# Designing a nanobody against an anti-sigma factor antagonist

The target is an anti-sigma factor antagonist from the Terrabacteria group.

Target sequence: MNINEDWERKMNITEKEHNGVVVFTLEGRIDTQGAVDLDLALQTSATEGHNQMVLDMAEVKYINSSALRTLADIVTQNRDNGGDLKLAALSQKVKRVFEIIGFDNFFEIYENIDSAVAAFKAG

Starting nanobody, numbered sequentially along the chain: QLQLVESGGGLVQAGGSMRLSCAASGTIDDFAMGWHRQAPGKQRELVAKIIVNLPEYDDSVKGRFTISRDNTKNTVYLQMNSLKVEDTAVYYCAALDLDNLDLEYWGQGTQVTVSS

Folding the sequences together gives this model.
Amino acid sequence: MNINEDWERKMNITEKEHNGVVVFTLEGRIDTQGAVDLDLALQTSATEGHNQMVLDMAEVKYINSSALRTLADIVTQNRDNGGDLKLAALSQKVKRVFEIIGFDNFFEIYENIDSAVAAFKAG
Amino acid sequence: QLQLVESGGGLVQAGGSMRLSCAASGTIDDFAMGWHRQAPGKQRELVAKIIVNLPEYDDSVKGRFTISRDNTKNTVYLQMNSLKVEDTAVYYCAALDLDNLDLEYWGQGTQVTVSS
């Protein structure tokens, strides 16, 4: 099996905490498997007591219905606990998906990570 | 192919209530669902939509109408309260495929008439 073909389907998630805000940097496709991996990462962080999350989506070019469900579930959960799920650096393609379905009205979307993190500290 | 069939329309007095139903021929889990209306001589307009569990409403119906979905029954509802004469229209159910945003399905419509 060609291992290089398998890496193209994996989404990489890294996380870094800054004063109670957890930034998740996403790289790859948020397809059905990517949505499962994303949900696990975000839920694990939530069970550790974090409810202020930022997704860095600069390297995300694809999002499907499973991913949208994960985002909707997590933002609702975080807001119920007094936090939020803020999104940063959406590509033009993902931004267009959000605008077509109406998700741009439900999420706080920022041009960059710094703005999204700052929004938690201002509030 | 997703087929949508609206029901529950009819004649109602101003100030009254009515519930519309939209039965889908298949699973709606991966669809954004919505209600649109078209009054005589006017353009079709969005009334309400629900993306996963997140509802959104046109300002003209906010606080009076409630959209909901039951994915286990493949059905979407529009509860309409405090109806006004200007709510008179044909109401259409719509489904947008979240995995293929070029695919949108429409019902045939159900007439709602609000009399003064």

Every structure and binding outcome here comes from evaluating computer-modelled interfaces, and none is measured.

## 1. What does N53E/L98I/D99S do?

In the binder's CDR2 loop, Asn53 grazes target Ala72, Asp73 and Thr76. In CDR3, Leu98 rests against target Ser65, Leu68 and Ile101, while binder Asp99 hydrogen-bonds to that serine's side chain and backbone.

Result: Predicted binding is greatly reduced. No reliable pose emerges, so contacts cannot explain the loss.

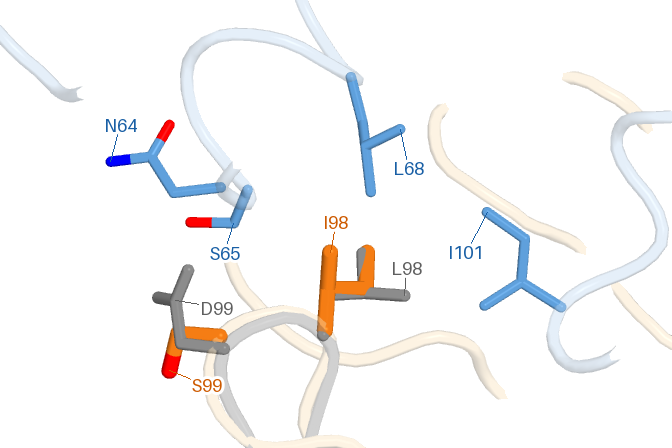
L98I/D99S overlaid on the earlier pose near target Asn64, Ser65, Leu68 and Ile101, with old side chains gray, new ones orange and target residues blue. Dashes in these pictures mark polar contacts in a single prediction; only those that persist from model to model count as bonds in the text.

## 2. How does N53I/L96V/L98T fare?

Binder Asn53 and Leu98 change again, along with CDR3's Leu96, which lightly contacts target Ile100 and Ile101.

Result: The variant badly underperforms the starting design in silico. It has no dependable pose, and the three effects cannot be separated.

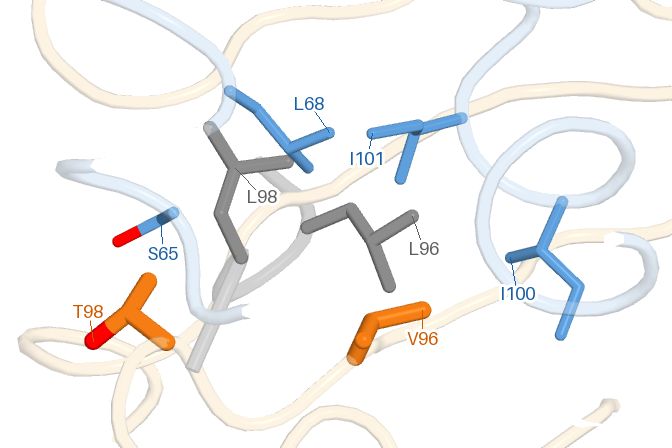
L96V/L98T beside target Ser65, Leu68, Ile100 and Ile101.

## 3. What about N53V alone?

A branched, nonpolar valine replaces the binder asparagine that skims target Ala72, Asp73 and Thr76.

Result: Predicted affinity decreases sharply, again without a trustworthy pose. Position 53 matters more than its sparse contacts suggest, perhaps because branching next to the backbone disturbs the loop's shape.

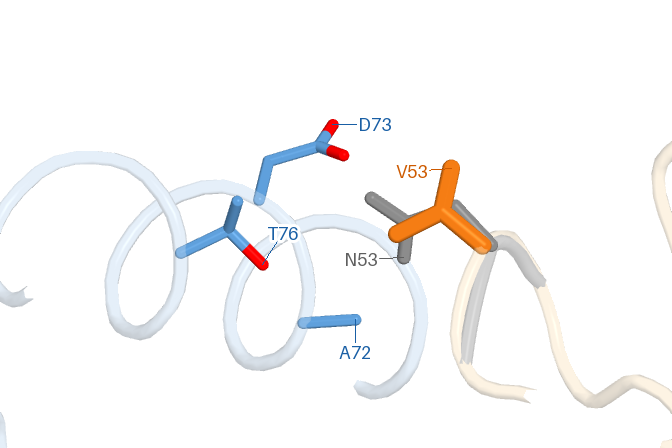
N53V near target Ala72, Asp73 and Thr76.

## 4. What happens with D30H/E56Y?

Two binder acids are replaced. Asp30 in CDR1 hydrogen-bonds to target Ser65 and forms a salt bridge with target Arg69. Glu56 in CDR2 hydrogen-bonds to target Asn105.

Result: Predicted binding is improved, making this variant the incumbent on which further edits build. His30 only brushes target Ser65, while Tyr56 lies against target Asn105. The ring's broad surface may help, though this variant alone cannot show that.

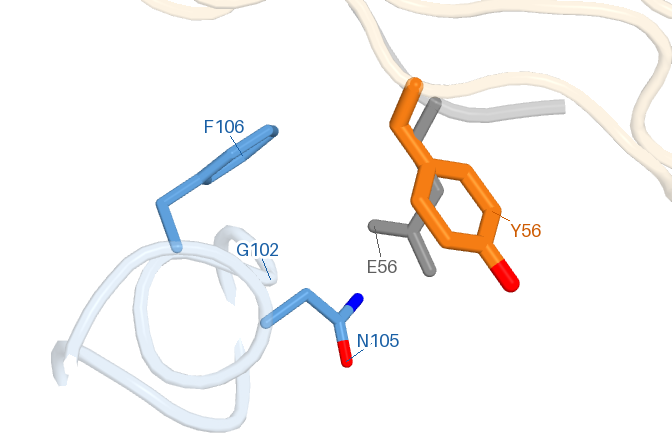
E56Y beside target Gly102, Asn105 and Phe106.

## 5. Where does D29P/V52L/L101H lead?

Binder Asp29 makes a backbone hydrogen bond to target Arg69. Binder Val52 sits against target Arg69 and Ala72, and binder Leu101 against target Val97 and Ile100.

Result: The combination is predicted to weaken binding severely. Pro29 loses the hydrogen bond, Leu52 trades target Ala72 for Leu68, and His101 keeps only target Val97. Binder Lys49 also loses its bond to the target's Ile101 backbone. Placing a polar ring on a hydrophobic patch may contribute.

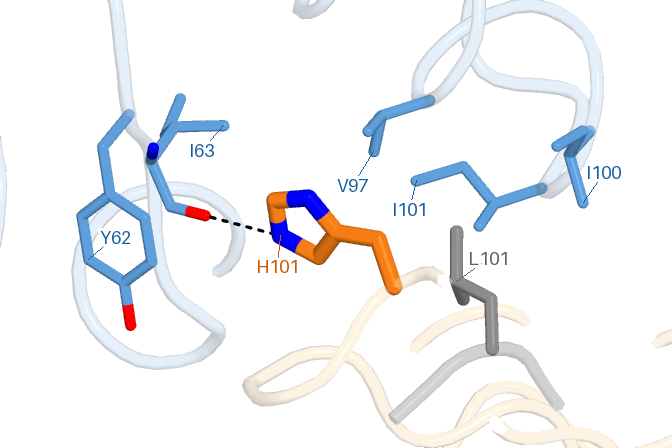
L101H near target Val97, Ile100 and Ile101.

## 6. How does H30D/N53P compare?

Binder His30, in faint contact with target Ser65, reverts to aspartate. Binder Asn53, now just grazing target Asp73, becomes proline.

Result: Predicted affinity decreases steeply. Asp30 regains its hydrogen bond and salt bridge, and Pro53 meets target Ala72, but binder Val52 loses that alanine. Proline's constrained backbone may distort CDR2.

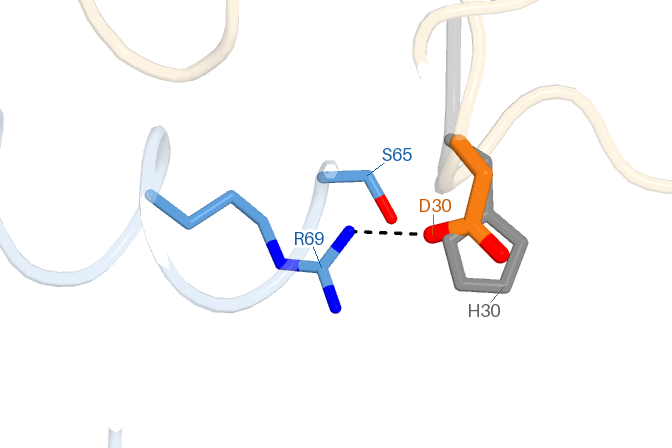
H30D beside target Ser65 and Arg69.

## 7. What comes of H30D/L101Y?

The same reversion accompanies a tyrosine in place of binder Leu101, which touches target Val97 and Ile100.

Result: Predicted binding is essentially unchanged, and the incumbent stays. Asp30 recovers its salt bridge, and Tyr101 covers target Val97, Ile100 and Ile101. This patch seems to accept a large aromatic ring without rewarding it.

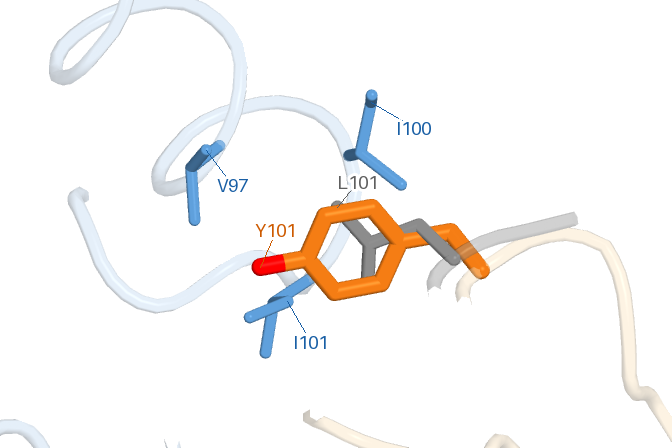
L101Y with target Val97, Ile100 and Ile101.

## 8. Does V52I make a difference?

Binder Val52, nestled against target Arg69 and Ala72, grows by one carbon.

Result: The variant roughly matches the incumbent in silico and is not kept. Ile52 touches the same two residues, so the extra carbon apparently adds little.

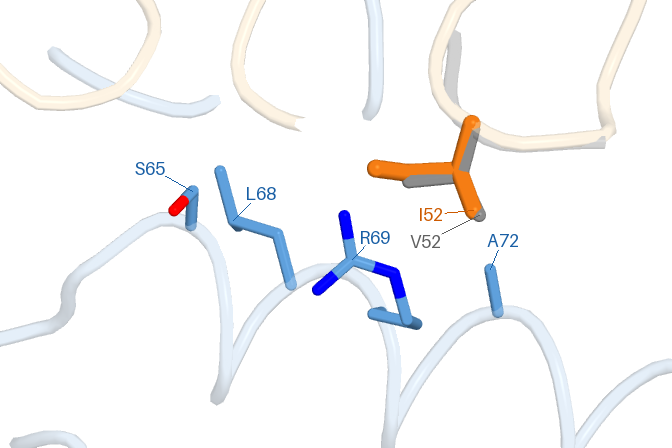
V52I near target Ser65, Leu68, Arg69 and Ala72.

## 9. What is the effect of I51F?

Ile51 in the binder's CDR2 contacts target Ile101, Gly102, Phe103 and Phe106. Phenylalanine is also hydrophobic, but bulkier.

Result: This replacement is expected to hurt binding greatly. The pose shifts, with Phe51 against target Ser65, Leu68, Ile101 and Phe103. Binder Lys49 switches its backbone partner from target Ile101 to Ile100, and binder Val52 and Tyr56 lose target Ala72 and Asn105, respectively. The ring is probably too large for the original fit.

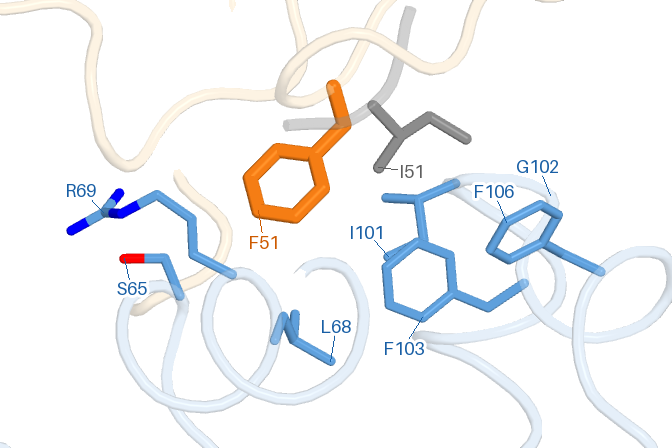
I51F among target Ser65, Leu68, Ile101, Phe103 and Phe106.

## 10. What does H30D do by itself?

Only binder His30, at the fringe of target Ser65, changes.

Result: Predicted affinity holds about level, so His30 stays. Asp30 pairs with target Arg69, and binder Asn53 gains a hydrogen bond to target Thr76, without net benefit. This points to E56Y as the useful replacement in variant 4, and N53P as the harmful one in variant 6.

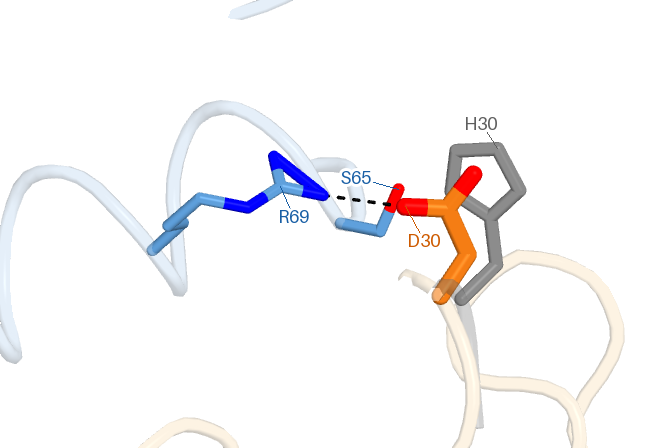
H30D with target Ser65 and Arg69.

## 11. How does D99H fare?

Histidine replaces binder Asp99, which holds target Ser65 through both side chain and backbone.

Result: Predicted binding is strongly reduced. His99 keeps the side-chain hydrogen bond but loses the backbone one. Binder Leu98 leaves target Ser65 and Leu68, and binder Lys49 releases target Ile101, although binder Leu54 gains target Val75 and Phe107. The compact carboxylate likely anchors CDR3.

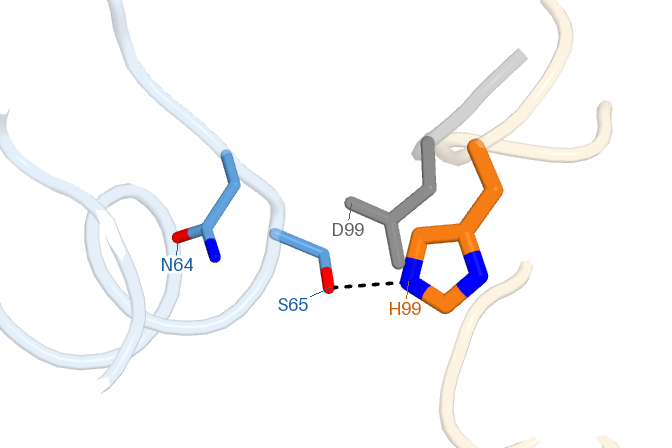
D99H beside target Asn64 and Ser65.

## 12. What happens with H30D/P55A/Y56L?

The reversion at 30 joins two CDR2 replacements. Binder Pro55 grazes target Phe106, and binder Tyr56 leans on target Asn105.

Result: The variant outperforms the incumbent in silico and takes its place. Leu56 reaches both target Asn105 and Phe106, while Ala55 remains peripheral. The salt bridge and hydrogen bond seen in variant 10 return. Since H30D alone is neutral, the gain probably comes from leucine's hydrophobic fit, a freer backbone without proline, or both.

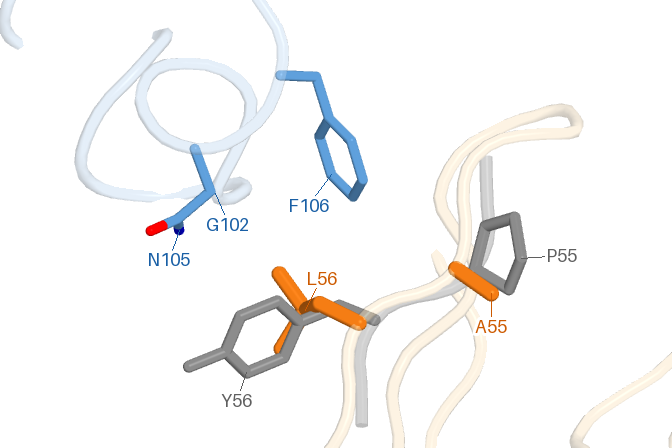
P55A/Y56L near target Gly102, Asn105 and Phe106.

## 13. Where does L54V/D99T lead?

Binder Leu54 spans target Ala72, Phe103 and Phe106, while binder Asp99 still grips target Ser65.

Result: A large decrease in affinity is predicted. Val54 no longer reaches target Ala72, and Thr99 scarcely meets target Ser65. Binder Leu56 and Leu98 lose contacts too. Shorter hydrophobic reach and missing hydrogen bonds could both contribute.

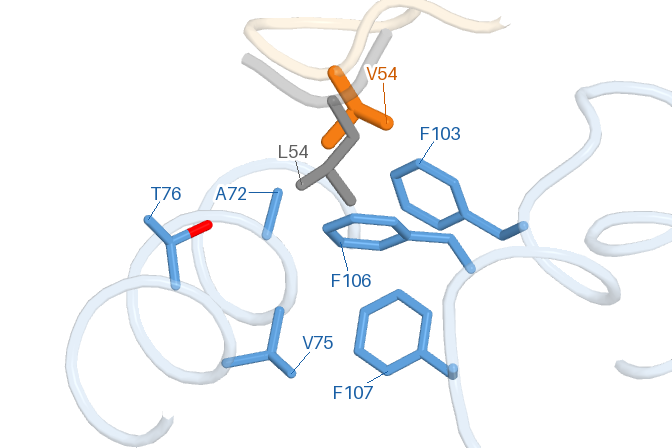
L54V among target Ala72, Phe103 and Phe106.

## 14. How does D30N/N53L/A55L compare?

Binder Asp30 pairs with target Arg69, binder Asn53 hydrogen-bonds to target Thr76, and binder Ala55 brushes target Phe106.

Result: The variant underperforms in silico. Leu53 lies along target Ala72, Asp73 and Thr76, but its side chain cannot hydrogen-bond. Asn30 loses the salt bridge, and Leu55 stays marginal. The added packing apparently fails to offset the lost polar interactions.

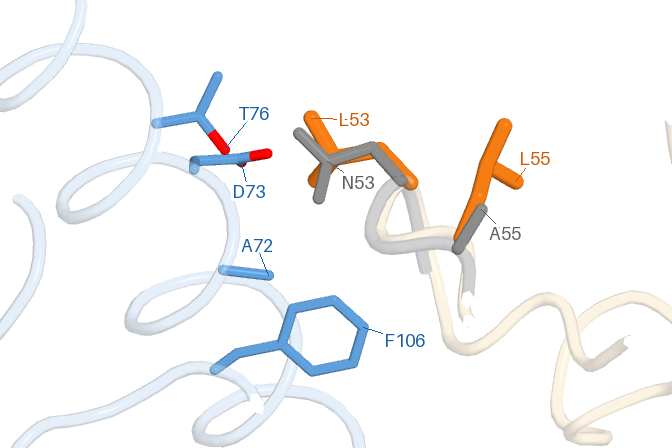
N53L/A55L near target Ala72, Asp73, Thr76 and Phe106.

## 15. What about N53H alone?

Histidine replaces the binder asparagine that hydrogen-bonds to target Thr76.

Result: The replacement is predicted to strengthen binding and is carried forward. His53 keeps that bond, adds another to the target's Ala72 backbone, and rests against target Ala72 and Asp73. Its flat, polar ring seems to supply packing and hydrogen bonding together.

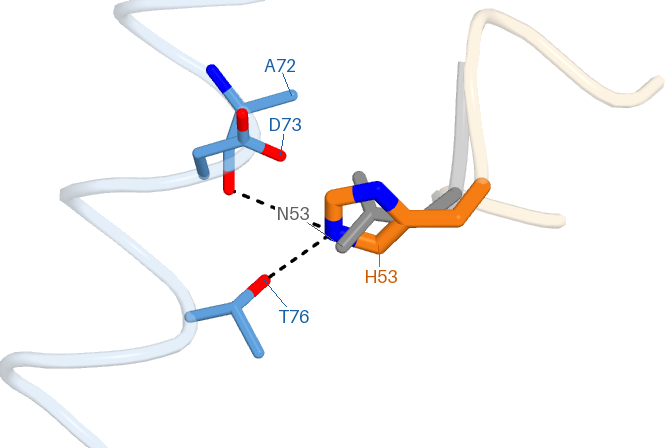
N53H beside target Ala72, Asp73 and Thr76.

## 16. What comes of H53R/A55Y?

Binder His53, bonded to target Ala72 and Thr76, becomes arginine. Binder Ala55, at the edge of target Phe106, becomes tyrosine.

Result: Predicted binding is reduced by a wide margin. Arg53 forms a salt bridge with target Asp73 but loses histidine's hydrogen bonds, while Tyr55 hardly engages the target. The charge pair may be a poor substitute, although the tyrosine could also be responsible.

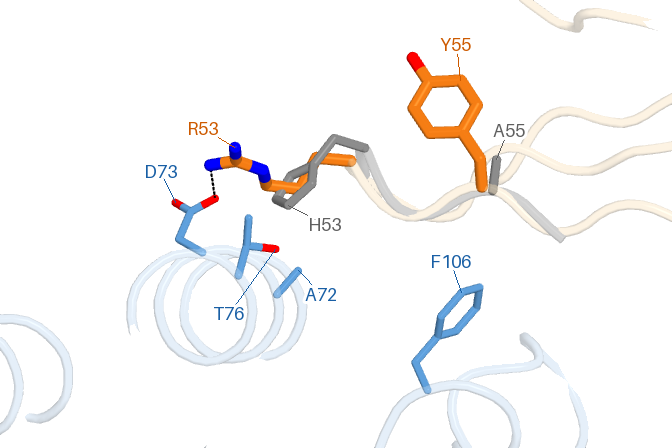
H53R/A55Y near target Ala72, Asp73, Thr76 and Phe106.

## 17. What does K49L/L54I/L98V do?

Binder Lys49 hydrogen-bonds to the backbone of target Ile100 and Ile101. Binder Leu54 contacts target Ala72, Phe103 and Phe106, and binder Leu98 contacts target Ser65, Leu68 and Ile101.

Result: Together these are expected to hurt binding badly. No credible pose is available to explain why, though removing lysine's amine and reshaping two hydrophobic contacts are plausible causes.

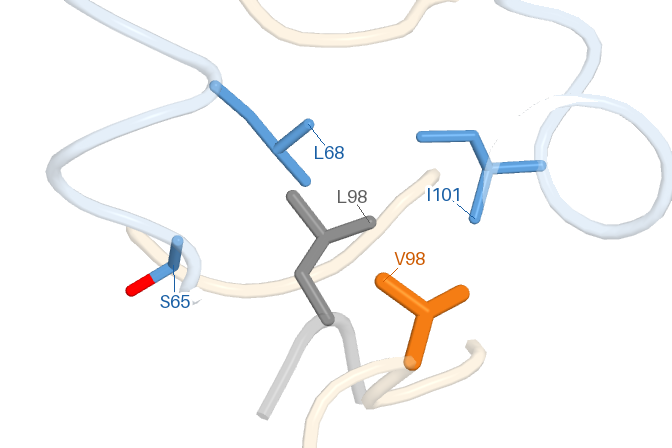
L98V overlaid on the earlier pose near target Ser65, Leu68 and Ile101.

## 18. How does D29Q/D30L/V52M fare?

All three binder residues meet target Arg69: Asp29 faintly, Asp30 through a salt bridge, and Val52 through packing that extends to target Ala72.

Result: Predicted affinity decreases. Met52 adds target Leu68, Gln29 remains marginal, and Leu30 gives up the salt bridge. Binder Lys49, Ile51 and Leu56 also lose contacts, suggesting that the replacements unsettle CDR2.

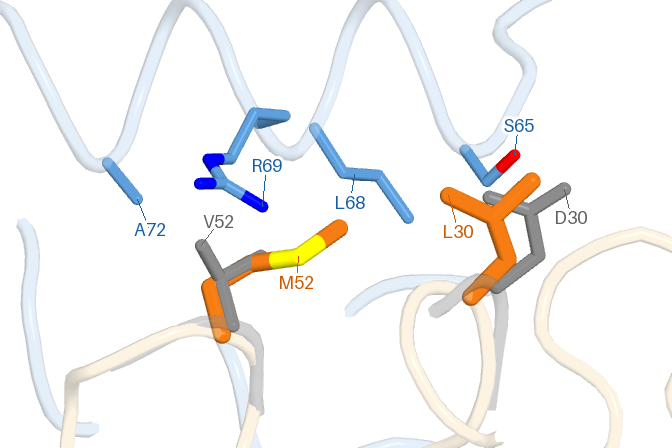
D30L/V52M beside target Ser65, Leu68, Arg69 and Ala72.

## What does this target want from a binder?

The best design is variant 15, which differs from the start by N53H/P55A/E56L and has greatly improved predicted binding, with a confidently modelled interface.

Final sequence: QLQLVESGGGLVQAGGSMRLSCAASGTIDDFAMGWHRQAPGKQRELVAKIIVHLALYDDSVKGRFTISRDNTKNTVYLQMNSLKVEDTAVYYCAALDLDNLDLEYWGQGTQVTVSS

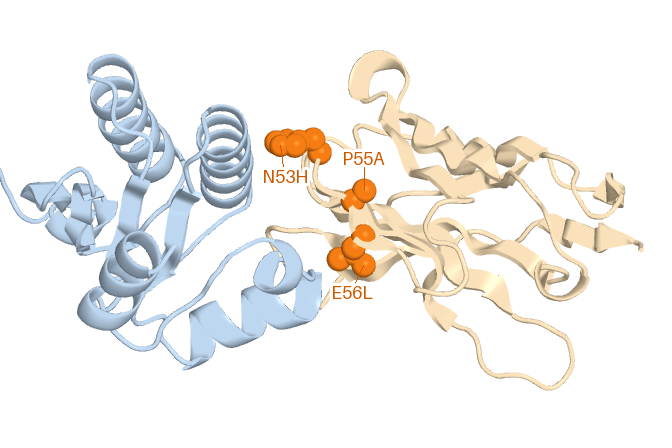
The final complex, with the target pale blue, the binder pale orange and the side chains changed by N53H/P55A/E56L as orange spheres.

The predictions favor a center of medium-sized aliphatic side chains. Binder Ile51, Val52, Leu54, Leu56, Leu98 and Leu101 cover the target's hydrophobic surface around Leu68, Ala72, Val97, Ile100, Ile101, Phe103 and Phe106. Isoleucine at binder position 52 and tyrosine at 101 are tolerated, and position 56 appears to prefer a packing side chain to glutamate.

Around that center, they favor polar groups that reach the target's backbone: binder Lys49 to target Ile100 and Ile101, binder His53 to target Ala72, and binder Asp99 to target Ser65. The salt bridge from binder Asp30 seems optional, since histidine does about as well.

They disfavor phenylalanine at binder position 51, valine and probably proline at 53, and histidine at 99. Replacements of binder Lys49, Leu54 or Leu98 appear only in combinations, but all of those greatly reduce predicted binding, so keeping these residues is the cautious choice.